# A nanobody interface on a mycobacterial beta-lactamase-related protein

The target was a beta-lactamase-related domain-containing protein from Mycobacteriaceae, and the sequence used may represent a single domain. The site consisted of beta strands and adjoining loops. The binder was a nanobody (VHH), whose variable loops are called CDR1, CDR2 and CDR3.

Target sequence: MPGDPTATVWASTFVPAKSPIPGYGQDGYSVAWVDTPDGRLQVLVLGPRPEPGTVGRVVEKTLGDIATVVFEGDPT

Starting nanobody: QVQLVESGGGLVQAGGSLRLSCAASRSTSGILMMGWYRQAPGKQRELVADILNPGITFYADSVKGRFTIARDNAKNTAYLQMNSLKPEDTAVYYCNALDILGGEPYLWGQGTQVTVSS

Folding the sequences together gives this model.
């Protein structure tokens, strides 16, 4: 059963290297550890590196040809 | 399909050390992170340590200075060196990986028991 996608960033880091996914993070990419109602998850970040405490969602996205879960901050 | 195989758990006295190993069944080029979670009875699984390619590490506050994570990409293996073990470190330790090129984004090992006696 899908859980609540709401997530809050516990920590994040920027990886200053080309991601292995064509069309994503070719100049670097961020990874976050996010707290969800079901526990803490490790996810790729869609968008800029989020500060701890940033609220958003963990959603499935297709990056290039790769389906994966990502953290996406709430729209501003 | 990438599989994760854990080893190195056991029973140890407080103050002792253990080293956990987690081997991936194939090349780690699509695996961005390898890490360790732990779960004590009646508690939620919690992050212990992560290591990203290219070698950036992260640790839970409760283990900083005592645990060290390392990764050997040539052997497709991550290691968790656990020093100065305490009874509160008692848990099942699960290796996990974020595999962005596989069919499953999150890979989990079967877990290895670490028991720290006083």
């Amino acid at each position: 059963m899908p859980g609540d996608p709401t997530a809050t960033v516990w920590a994040s880091t920027f990886v200053p290297a080309k991601s292995p996914i064509p069309g994503y993070g070719q100049d670097g990419y961020s990874v976050a550890w996010v707290d969800t109602p079901d526990g803490r998850l490790q996810v790729l970040v869609l968008g800029p590196r989020p500060e701890p405490g940033t609220v958003g969602r963990v959603v499935e996205k297709t990056l290039g040809d790769i389906a994966t879960v990502v953290f996406e901050g709430d729209p501003t | 399909q990438v599989q994760l195989v854990e080893s190195g758990g056991g029973l140890v006295q407080a103050g002792g050390s253990l080293r956990l190993s987690c081997a991936a069944s194939r090349s780690t080029s699509g695996i961005l992170m390898m890490g360790w979670y732990r779960q004590a009875p009646g508690k939620q699984r919690e992050l212990v340590a992560d290591i990203l390619n290219p070698g950036i590490t992260f640790y839970a506050d409760s283990v900083k200075g005592r645990f060290t994570i390392a990764r050997d990409n040539a052997k497709n293996t991550a290691y968790l060196q656990m020093n100065s073990l305490k009874p509160e470190d008692t848990a099942v330790y699960y290796c996990n990986a974020l595999d962005i090129l596989g069919g499953e984004p999150y890979l989990w090992g079967q877990g290895t028991q670490v028991t720290v006696s006083s």

All structures and binding effects came from computer modelling, and none was measured. Residues are numbered sequentially along each chain, without an antibody numbering scheme. Every edit was made in the binder, and each design was built on and compared with the current lead, the best design up to that point. The starting nanobody had no reliably modelled position on the target.

## CDR3, CDR1 and the strand around target Q42

Design 1 made two edits in CDR3, L to F at position 98 and I to V at position 100, and predicted binding was much stronger. A defined complex emerged, with binder F98 lying across target Q42, V43 and L44, and binder V100 against target I21 and L44. A flat aromatic ring can cover a stretch of strand, while valine offers a compact nonpolar contact beside it. This design could not separate their contributions. It became the current lead.

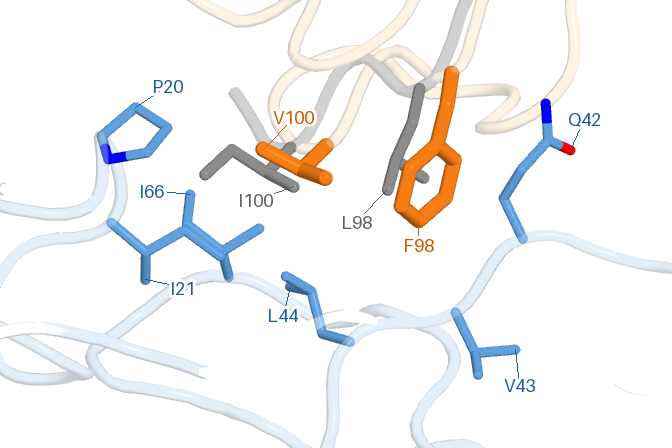
The edits L to F at position 98 and I to V at position 100 near target I21, Q42, V43 and L44, with old side chains gray, new ones orange and target residues blue. Only one of the repeated predictions is pictured each time, with dashes for its possible hydrogen bonds; a bond that most other predictions lack is treated as absent in the text.

Design 2 changed M to I at position 33 in CDR1 and came out ahead in the prediction. The methionine had touched target V31, W33 and Q42, and the isoleucine retained W33 and Q42. Binder F98 and Y106 both gained contact with target V69, although Y106 lost target L41. The shorter, stiffer side chain may have let CDR3 settle more closely on the strands. The edit was carried forward.

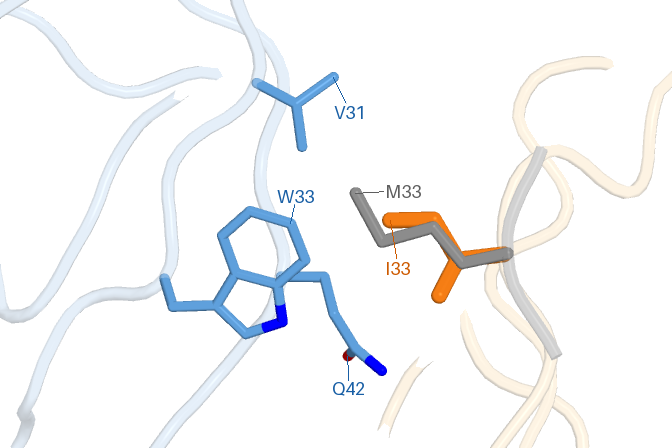
The edit M to I at position 33, with target V31, W33 and Q42.

Design 3, with S to D at position 29 in CDR1, was predicted to bind more weakly. The serine had grazed target P20, whereas the aspartate made no consistent contact. Elsewhere, binder L47 gained target W10. These small shifts did not explain the result, though the added negative charge may have been unfavorable. The current lead was kept.

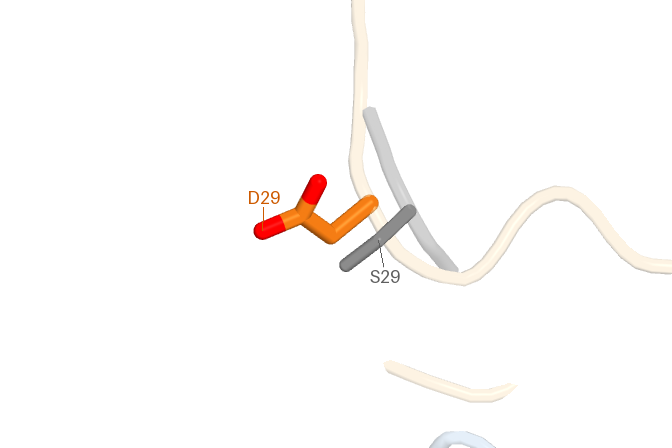
The edit S to D at position 29, with no target residue near enough to be drawn.

Design 4 reversed an earlier edit, changing F to L at position 98, and was strongly disfavored by the calculation. The phenylalanine had spanned target Q42, V43, L44 and V69, but the leucine only brushed Q42. Binder Y37 gained packing against Q42, yet the rest of CDR3 loosened: V100 lost target L44, L101 lost target I21 and P105 lost target V69. This single edit isolated the value of F98 and suggested that its ring also positioned the surrounding loop. The phenylalanine stayed.

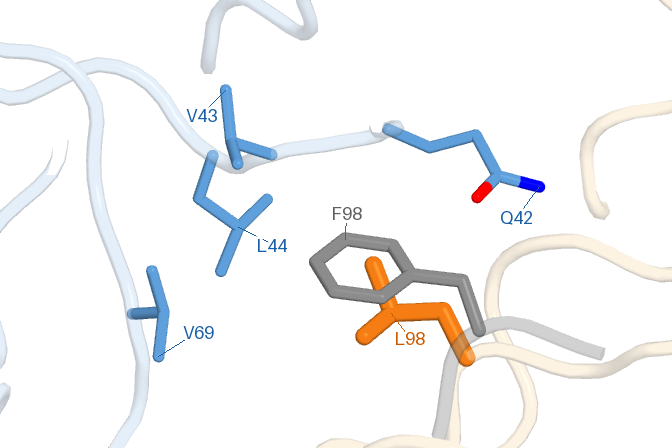
The edit F to L at position 98, with target Q42, V43, L44 and V69.

## CDR1, CDR2 and the target tryptophans

Design 5 combined T to S at position 28 in CDR1 with F to I at position 58 in CDR2, and the pair was predicted to stabilize the complex. Neither residue at position 28 made lasting contact. Binder F58 had covered target W10, A11, T13 and W33, while I58 kept to the two tryptophans and binder I56 took up contact with T13. A smaller branched side chain may have fitted the indole rings while leaving room for its neighbor, but neither edit was tested alone. Both entered the current lead.

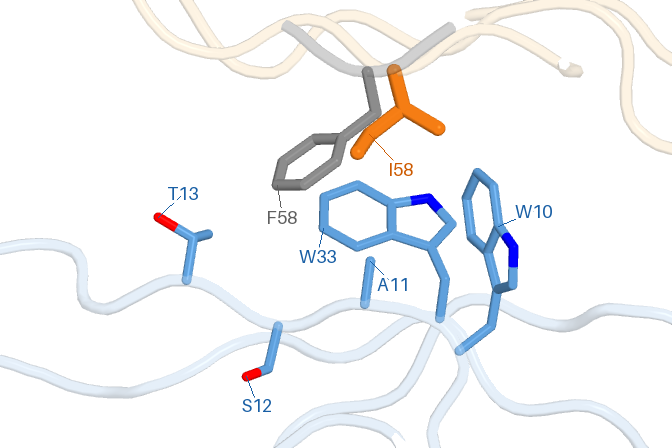
The edit F to I at position 58, with target W10, A11, T13 and W33.

## The loops and the surface around target L41 and V69

In design 6, S to D at position 29 was paired with Y to H at position 106 in CDR3, and predicted binding was weaker. Binder D29 grazed target P20, as the serine had. Binder Y106 had rested on target L41, Q42 and V69 and formed a hydrogen bond to the Q42 backbone. The smaller histidine kept this bond and added one to the Q42 side chain, but no longer reached V69, which binder F98 and P105 also lost. Since the aspartate had been disfavored alone, the histidine was not necessarily responsible. Neither edit was retained.

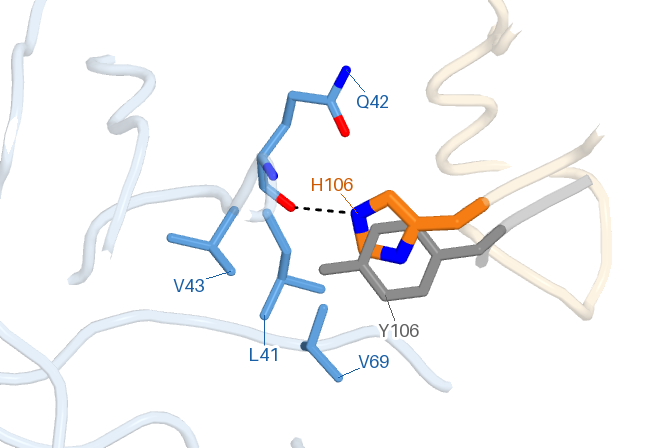
The edit Y to H at position 106, with target L41, Q42 and V69.

Design 7 changed G to S at position 102 and Y to H at position 106, both in CDR3, and came out about level in the prediction. The glycine's faint contact with target A67 disappeared. Binder H106 again traded target V69 for an extra hydrogen bond to target Q42, while binder Y37 lost its own bond to Q42. The polar ring appeared to be a workable substitute for tyrosine, but the current lead stood.

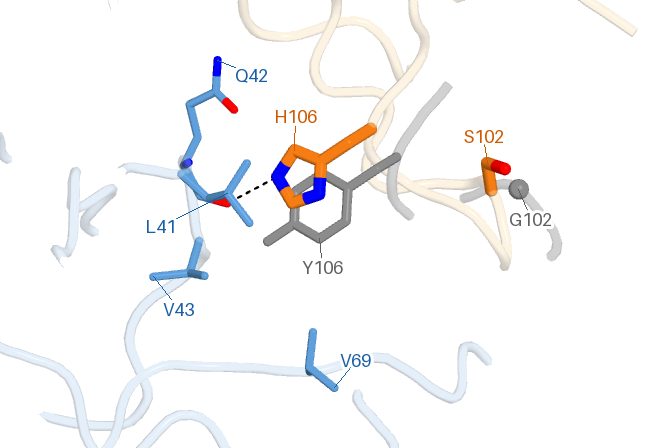
The edits Y to H at position 106 and G to S at position 102, with target L41, Q42 and V69.

Design 8 joined P to V at position 54 in CDR2 to Y to H at position 106, leaving predicted binding essentially unchanged. The proline had made no regular contact, whereas the valine reached target V15, and binder L47 and L52 gained target W10 and W33, respectively. The histidine behaved as before, and binder Y37 and D50 lost some contact with target Q42. Nonpolar gains at the edge may have offset losses at the center. The edits were not adopted.

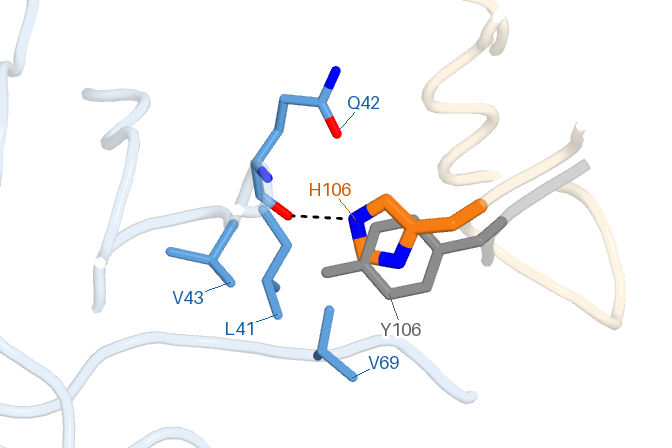
The edit Y to H at position 106, with target L41, Q42, V43 and V69.

Design 9 carried L to V at position 101 and Y to F at position 106, both in CDR3, and was predicted to destabilize the complex greatly. No dependable binding arrangement remained. Valine shortened a binder side chain that had rested on target P20 and I21, and phenylalanine removed the hydroxyl from the ring beside target Q42. Lost reach, lost polarity or both could have been the cause, and the design was set aside.

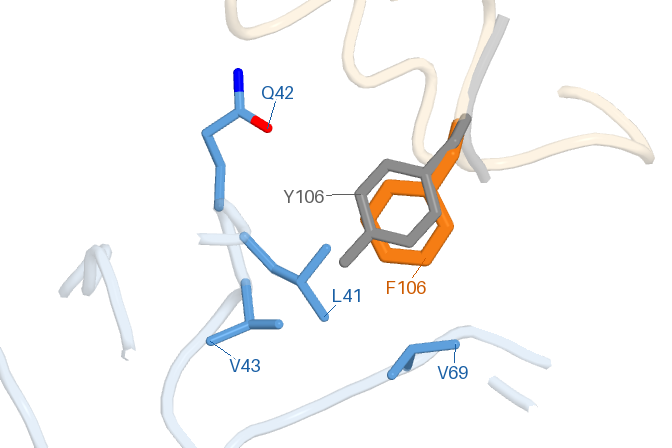
The edit Y to F at position 106, with target L41, Q42 and V69.

Design 10 changed only Y to V at position 106 and fell far behind in the prediction. The valine made no sustained contact, giving up the packing on target L41, Q42 and V69 and the backbone hydrogen bond. Binder F98 also lost V69, and binder L101 lost target I21. New contacts from binder L47 and L52 did not compensate. Together with the histidine designs, this suggested that the position needed a ring able to reach the strand and hydrogen bond to it. The tyrosine was kept.

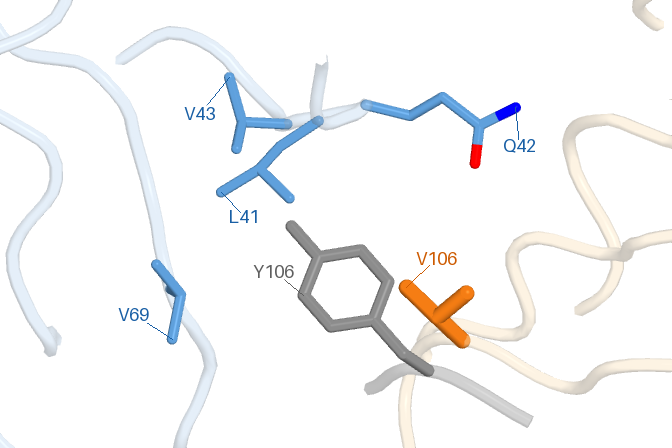
The edit Y to V at position 106, with target L41, Q42 and V69.

## The central strands and the target loop at P20 and I21

Design 11 made the edits I to L at position 33 in CDR1 and I to K at position 56 in CDR2, and was predicted to bind about as tightly as the current lead. Binder L33 preserved the contacts with target W33 and Q42, as might be expected of an isomer. Binder K56 still lay against target T13, perhaps using its hydrocarbon stem while its charge faced solvent. Both positions seemed tolerant, but neither edit was carried forward.

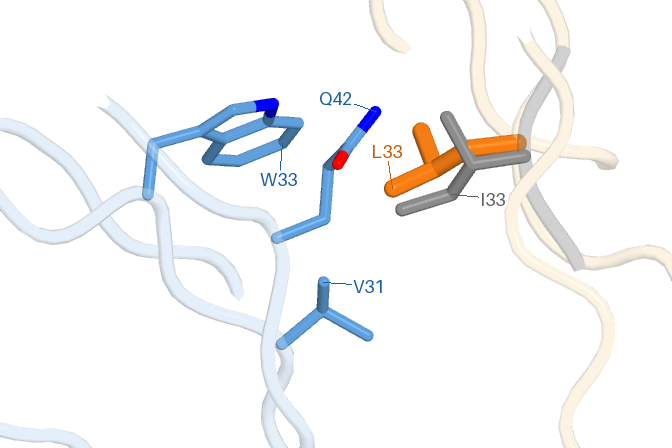
The edit I to L at position 33, with target V31, W33 and Q42.

For design 12, with S to Q at position 29 in CDR1 and F to R at position 98 in CDR3, predicted binding was far weaker. The nanobody could no longer be placed with confidence. The serine had only skimmed target P20, whereas the phenylalanine had covered target Q42, V43, L44 and V69. A flexible, charged arginine on that largely nonpolar patch was the likelier cause, although it was not isolated. The design was dropped.

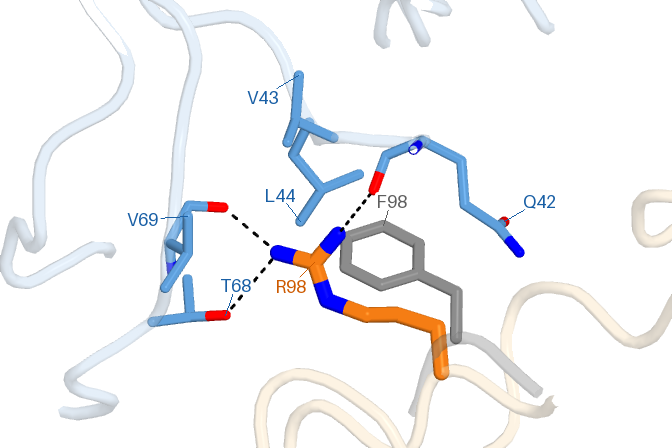
The edit F to R at position 98, with target Q42, V43, L44 and V69.

Design 13 changed N to Q at position 96 and V to F at position 100, both in CDR3, and was disfavored by the calculation. Binder Q96 kept the asparagine's hydrogen bond to target Q42. Binder F100 retained target P20 and I21 but lost the valine's contact with target L44, and binder L32 and L101 came away from the P20 loop. The bulky ring may have crowded out its neighbors, though the longer amide could also have contributed. The current lead was unchanged.

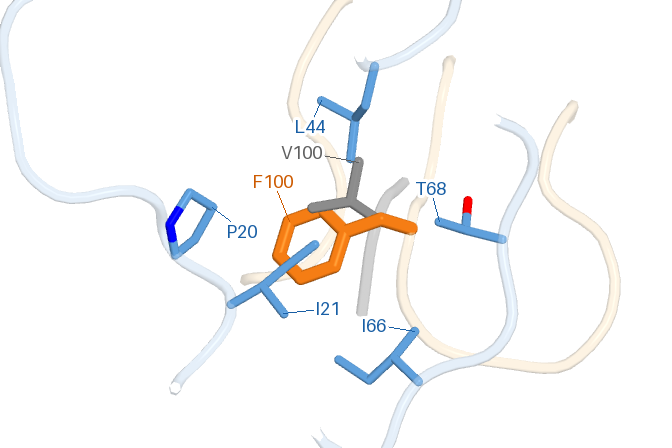
The edit V to F at position 100, with target P20, I21 and L44.

Design 14, combining L to A at position 32 in CDR1 with L to I at position 101 in CDR3, was predicted to bind much more weakly. Binder L32 had lain against target P20 and Y29, but the alanine only just reached Y29. Binder I101 kept P20 and exchanged target I21 for I66. Both edits plausibly loosened the nonpolar cover over this loop, and new contacts from binder L52 to target V31 and W33 did not make up for it. Both leucines were retained.

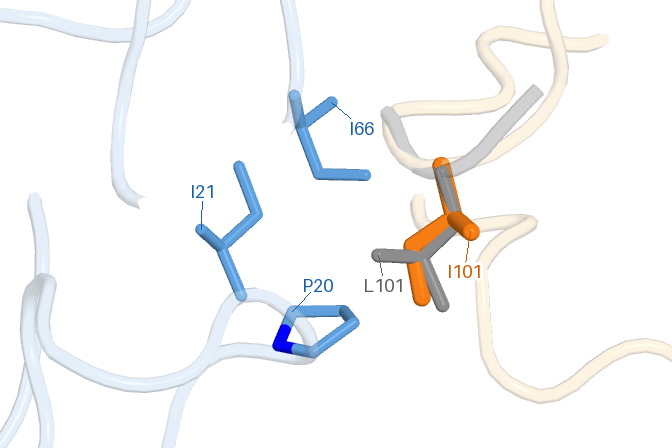
The edit L to I at position 101, with target P20, I21 and I66.

## CDR2 and the edge at target T13 and V15

Design 15 changed I to T at position 56 in CDR2, and the calculation showed no clear preference. The smaller, more polar threonine kept only marginal contact with target T13, and binder V100 lost target P20. As with the lysine earlier, this suggested that little depended on a nonpolar side chain at position 56. The isoleucine remained in the current lead.

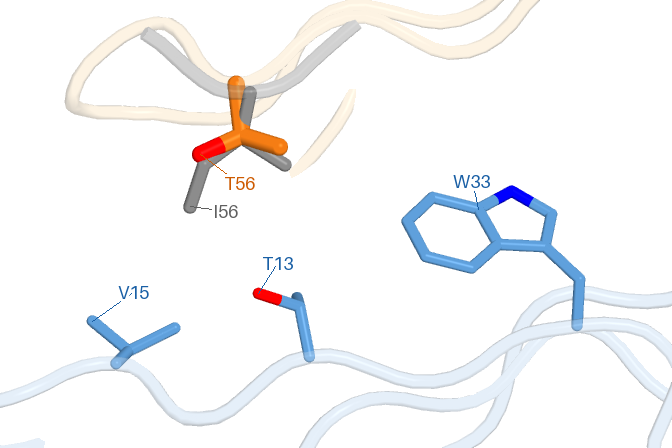
The edit I to T at position 56, with target T13, V15 and W33.

Design 16 paired N to L at position 53 in CDR2 with Y to H at position 106 in CDR3, and came out behind in the prediction. The asparagine had made no persistent contact, and the leucine merely grazed target V15. Binder H106 again gained a hydrogen bond to target Q42 and lost target V69. Because two other histidine designs had been neutral, the leucine may have been the liability, possibly as a nonpolar group left exposed. The contacts did not settle this, and the edits were discarded.

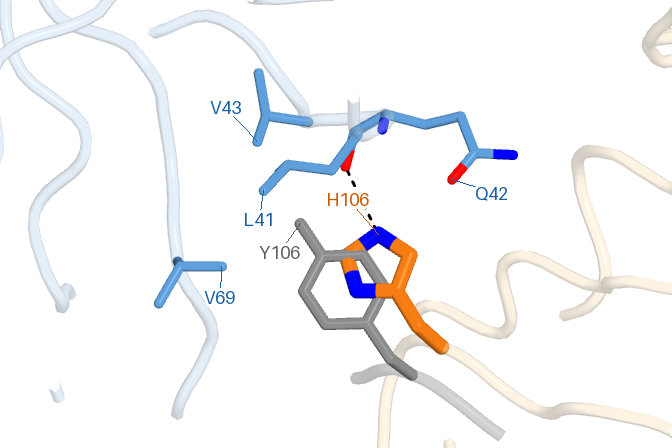
The edit Y to H at position 106, with target L41, Q42 and V69.

## CDR3 and CDR1 between the target loop and strands

Design 17 made the CDR3 edits F to T at position 98 and L to W at position 101, and was heavily disfavored by the calculation. It gave no well-defined complex. Threonine was probably too small to replace the ring across target Q42, V43, L44 and V69, and tryptophan may have been too large for the leucine's place on target P20 and I21. Their effects could not be separated, and neither was kept.

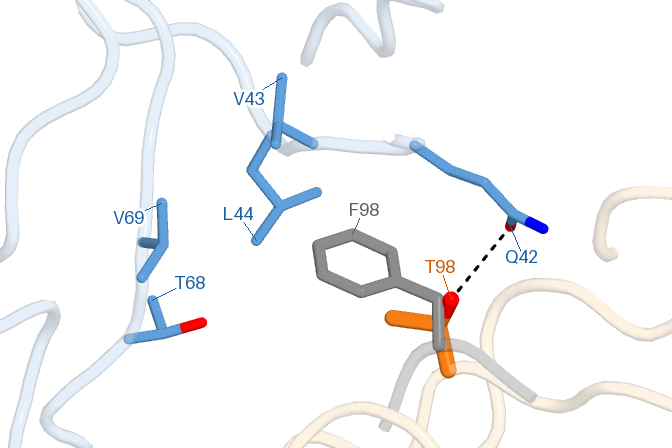
The edit F to T at position 98, with target Q42, V43, L44 and V69.

Design 18, with the single edit L to W at position 32 in CDR1, was predicted to destabilize the complex severely. Despite its larger surface, the tryptophan held neither of the leucine's partners, target P20 and Y29. In CDR3, binder F98 lost target V43, L101 lost target I21 and P105 lost target V69. The indole probably did not fit and displaced the adjacent loop. The current lead was retained.

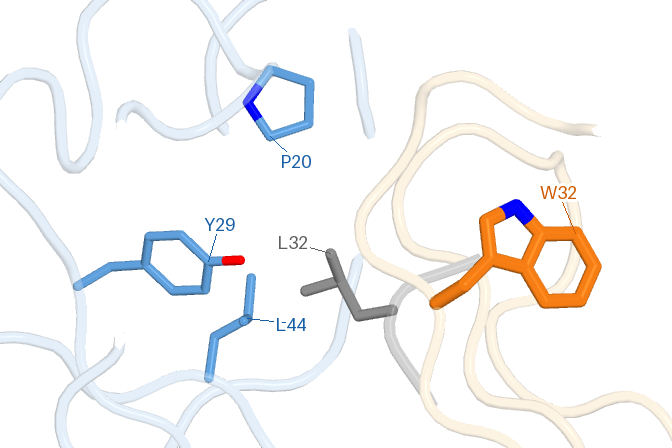
The edit L to W at position 32, with target P20, Y29 and L44.

Design 19 changed V to I at position 100 and Y to L at position 106, both in CDR3, and predicted binding was much weaker. Binder I100 kept target P20 and L44 but exchanged I21 for Y29. Binder L106 made only glancing contact with target L41 and Q42, losing V69 and the backbone hydrogen bond. The resemblance to valine at position 106 pointed to the missing polar ring, although the isoleucine may have shared the cost. The design was not adopted.

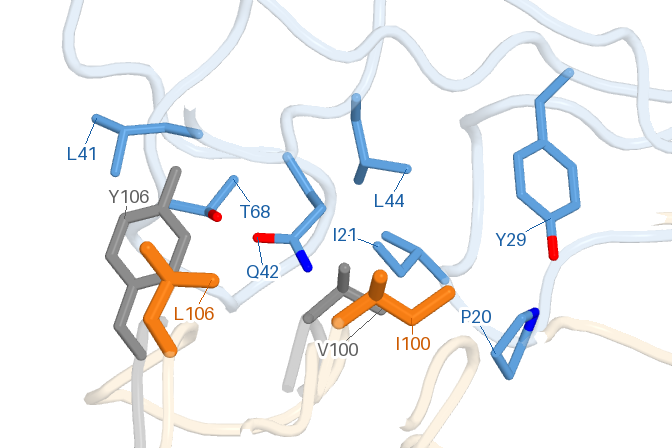
The edits V to I at position 100 and Y to L at position 106, with target P20, I21, Y29, L41, Q42 and L44.

## The complete interface

Design 5 was the best overall, with a confidently modelled interface and far stronger predicted binding than the start. It carried T to S at position 28, M to I at position 33, F to I at position 58, L to F at position 98 and I to V at position 100.

Final nanobody: QVQLVESGGGLVQAGGSLRLSCAASRSSSGILIMGWYRQAPGKQRELVADILNPGITIYADSVKGRFTIARDNAKNTAYLQMNSLKPEDTAVYYCNAFDVLGGEPYLWGQGTQVTVSS

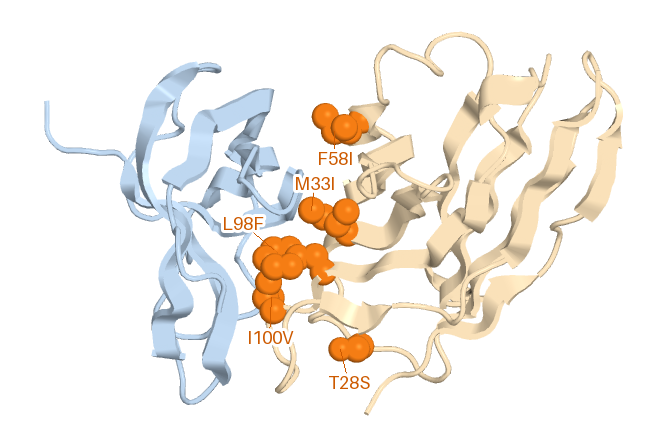
The whole final complex, with the target pale blue, the binder pale orange and the side chains that differ from the start shown as orange spheres.

The predictions favored a binder that covered the strand around target Q42 with two rings from CDR3. Position 98 called for phenylalanine, lying across target Q42, V43, L44 and V69. Position 106 called for a ring capable of hydrogen bonding, with tyrosine preferred or matched by histidine in the presence of some other edits. Target Q42 also received hydrogen bonds from binder Y37, D50 and N96, and the framework residues Y37 and Q44 bonded to the backbone of target R40 and P37, respectively. Of these binder positions, only 96 was varied.

Around the center, the predictions favored moderately sized aliphatic side chains: binder L32, V100 and L101 on the target loop at P20 and I21, isoleucine or leucine at position 33 against target W33, and I58 on target W10 and W33. Several of these preferences rested on paired edits. Position 56 was permissive, and added contact with target V15 brought no evident gain. The calculation argued most clearly against leucine at position 98, valine at position 106, tryptophan at position 32 and aspartate at position 29. More broadly, it disfavored removing either CDR3 ring or adding bulk beside the P20 loop.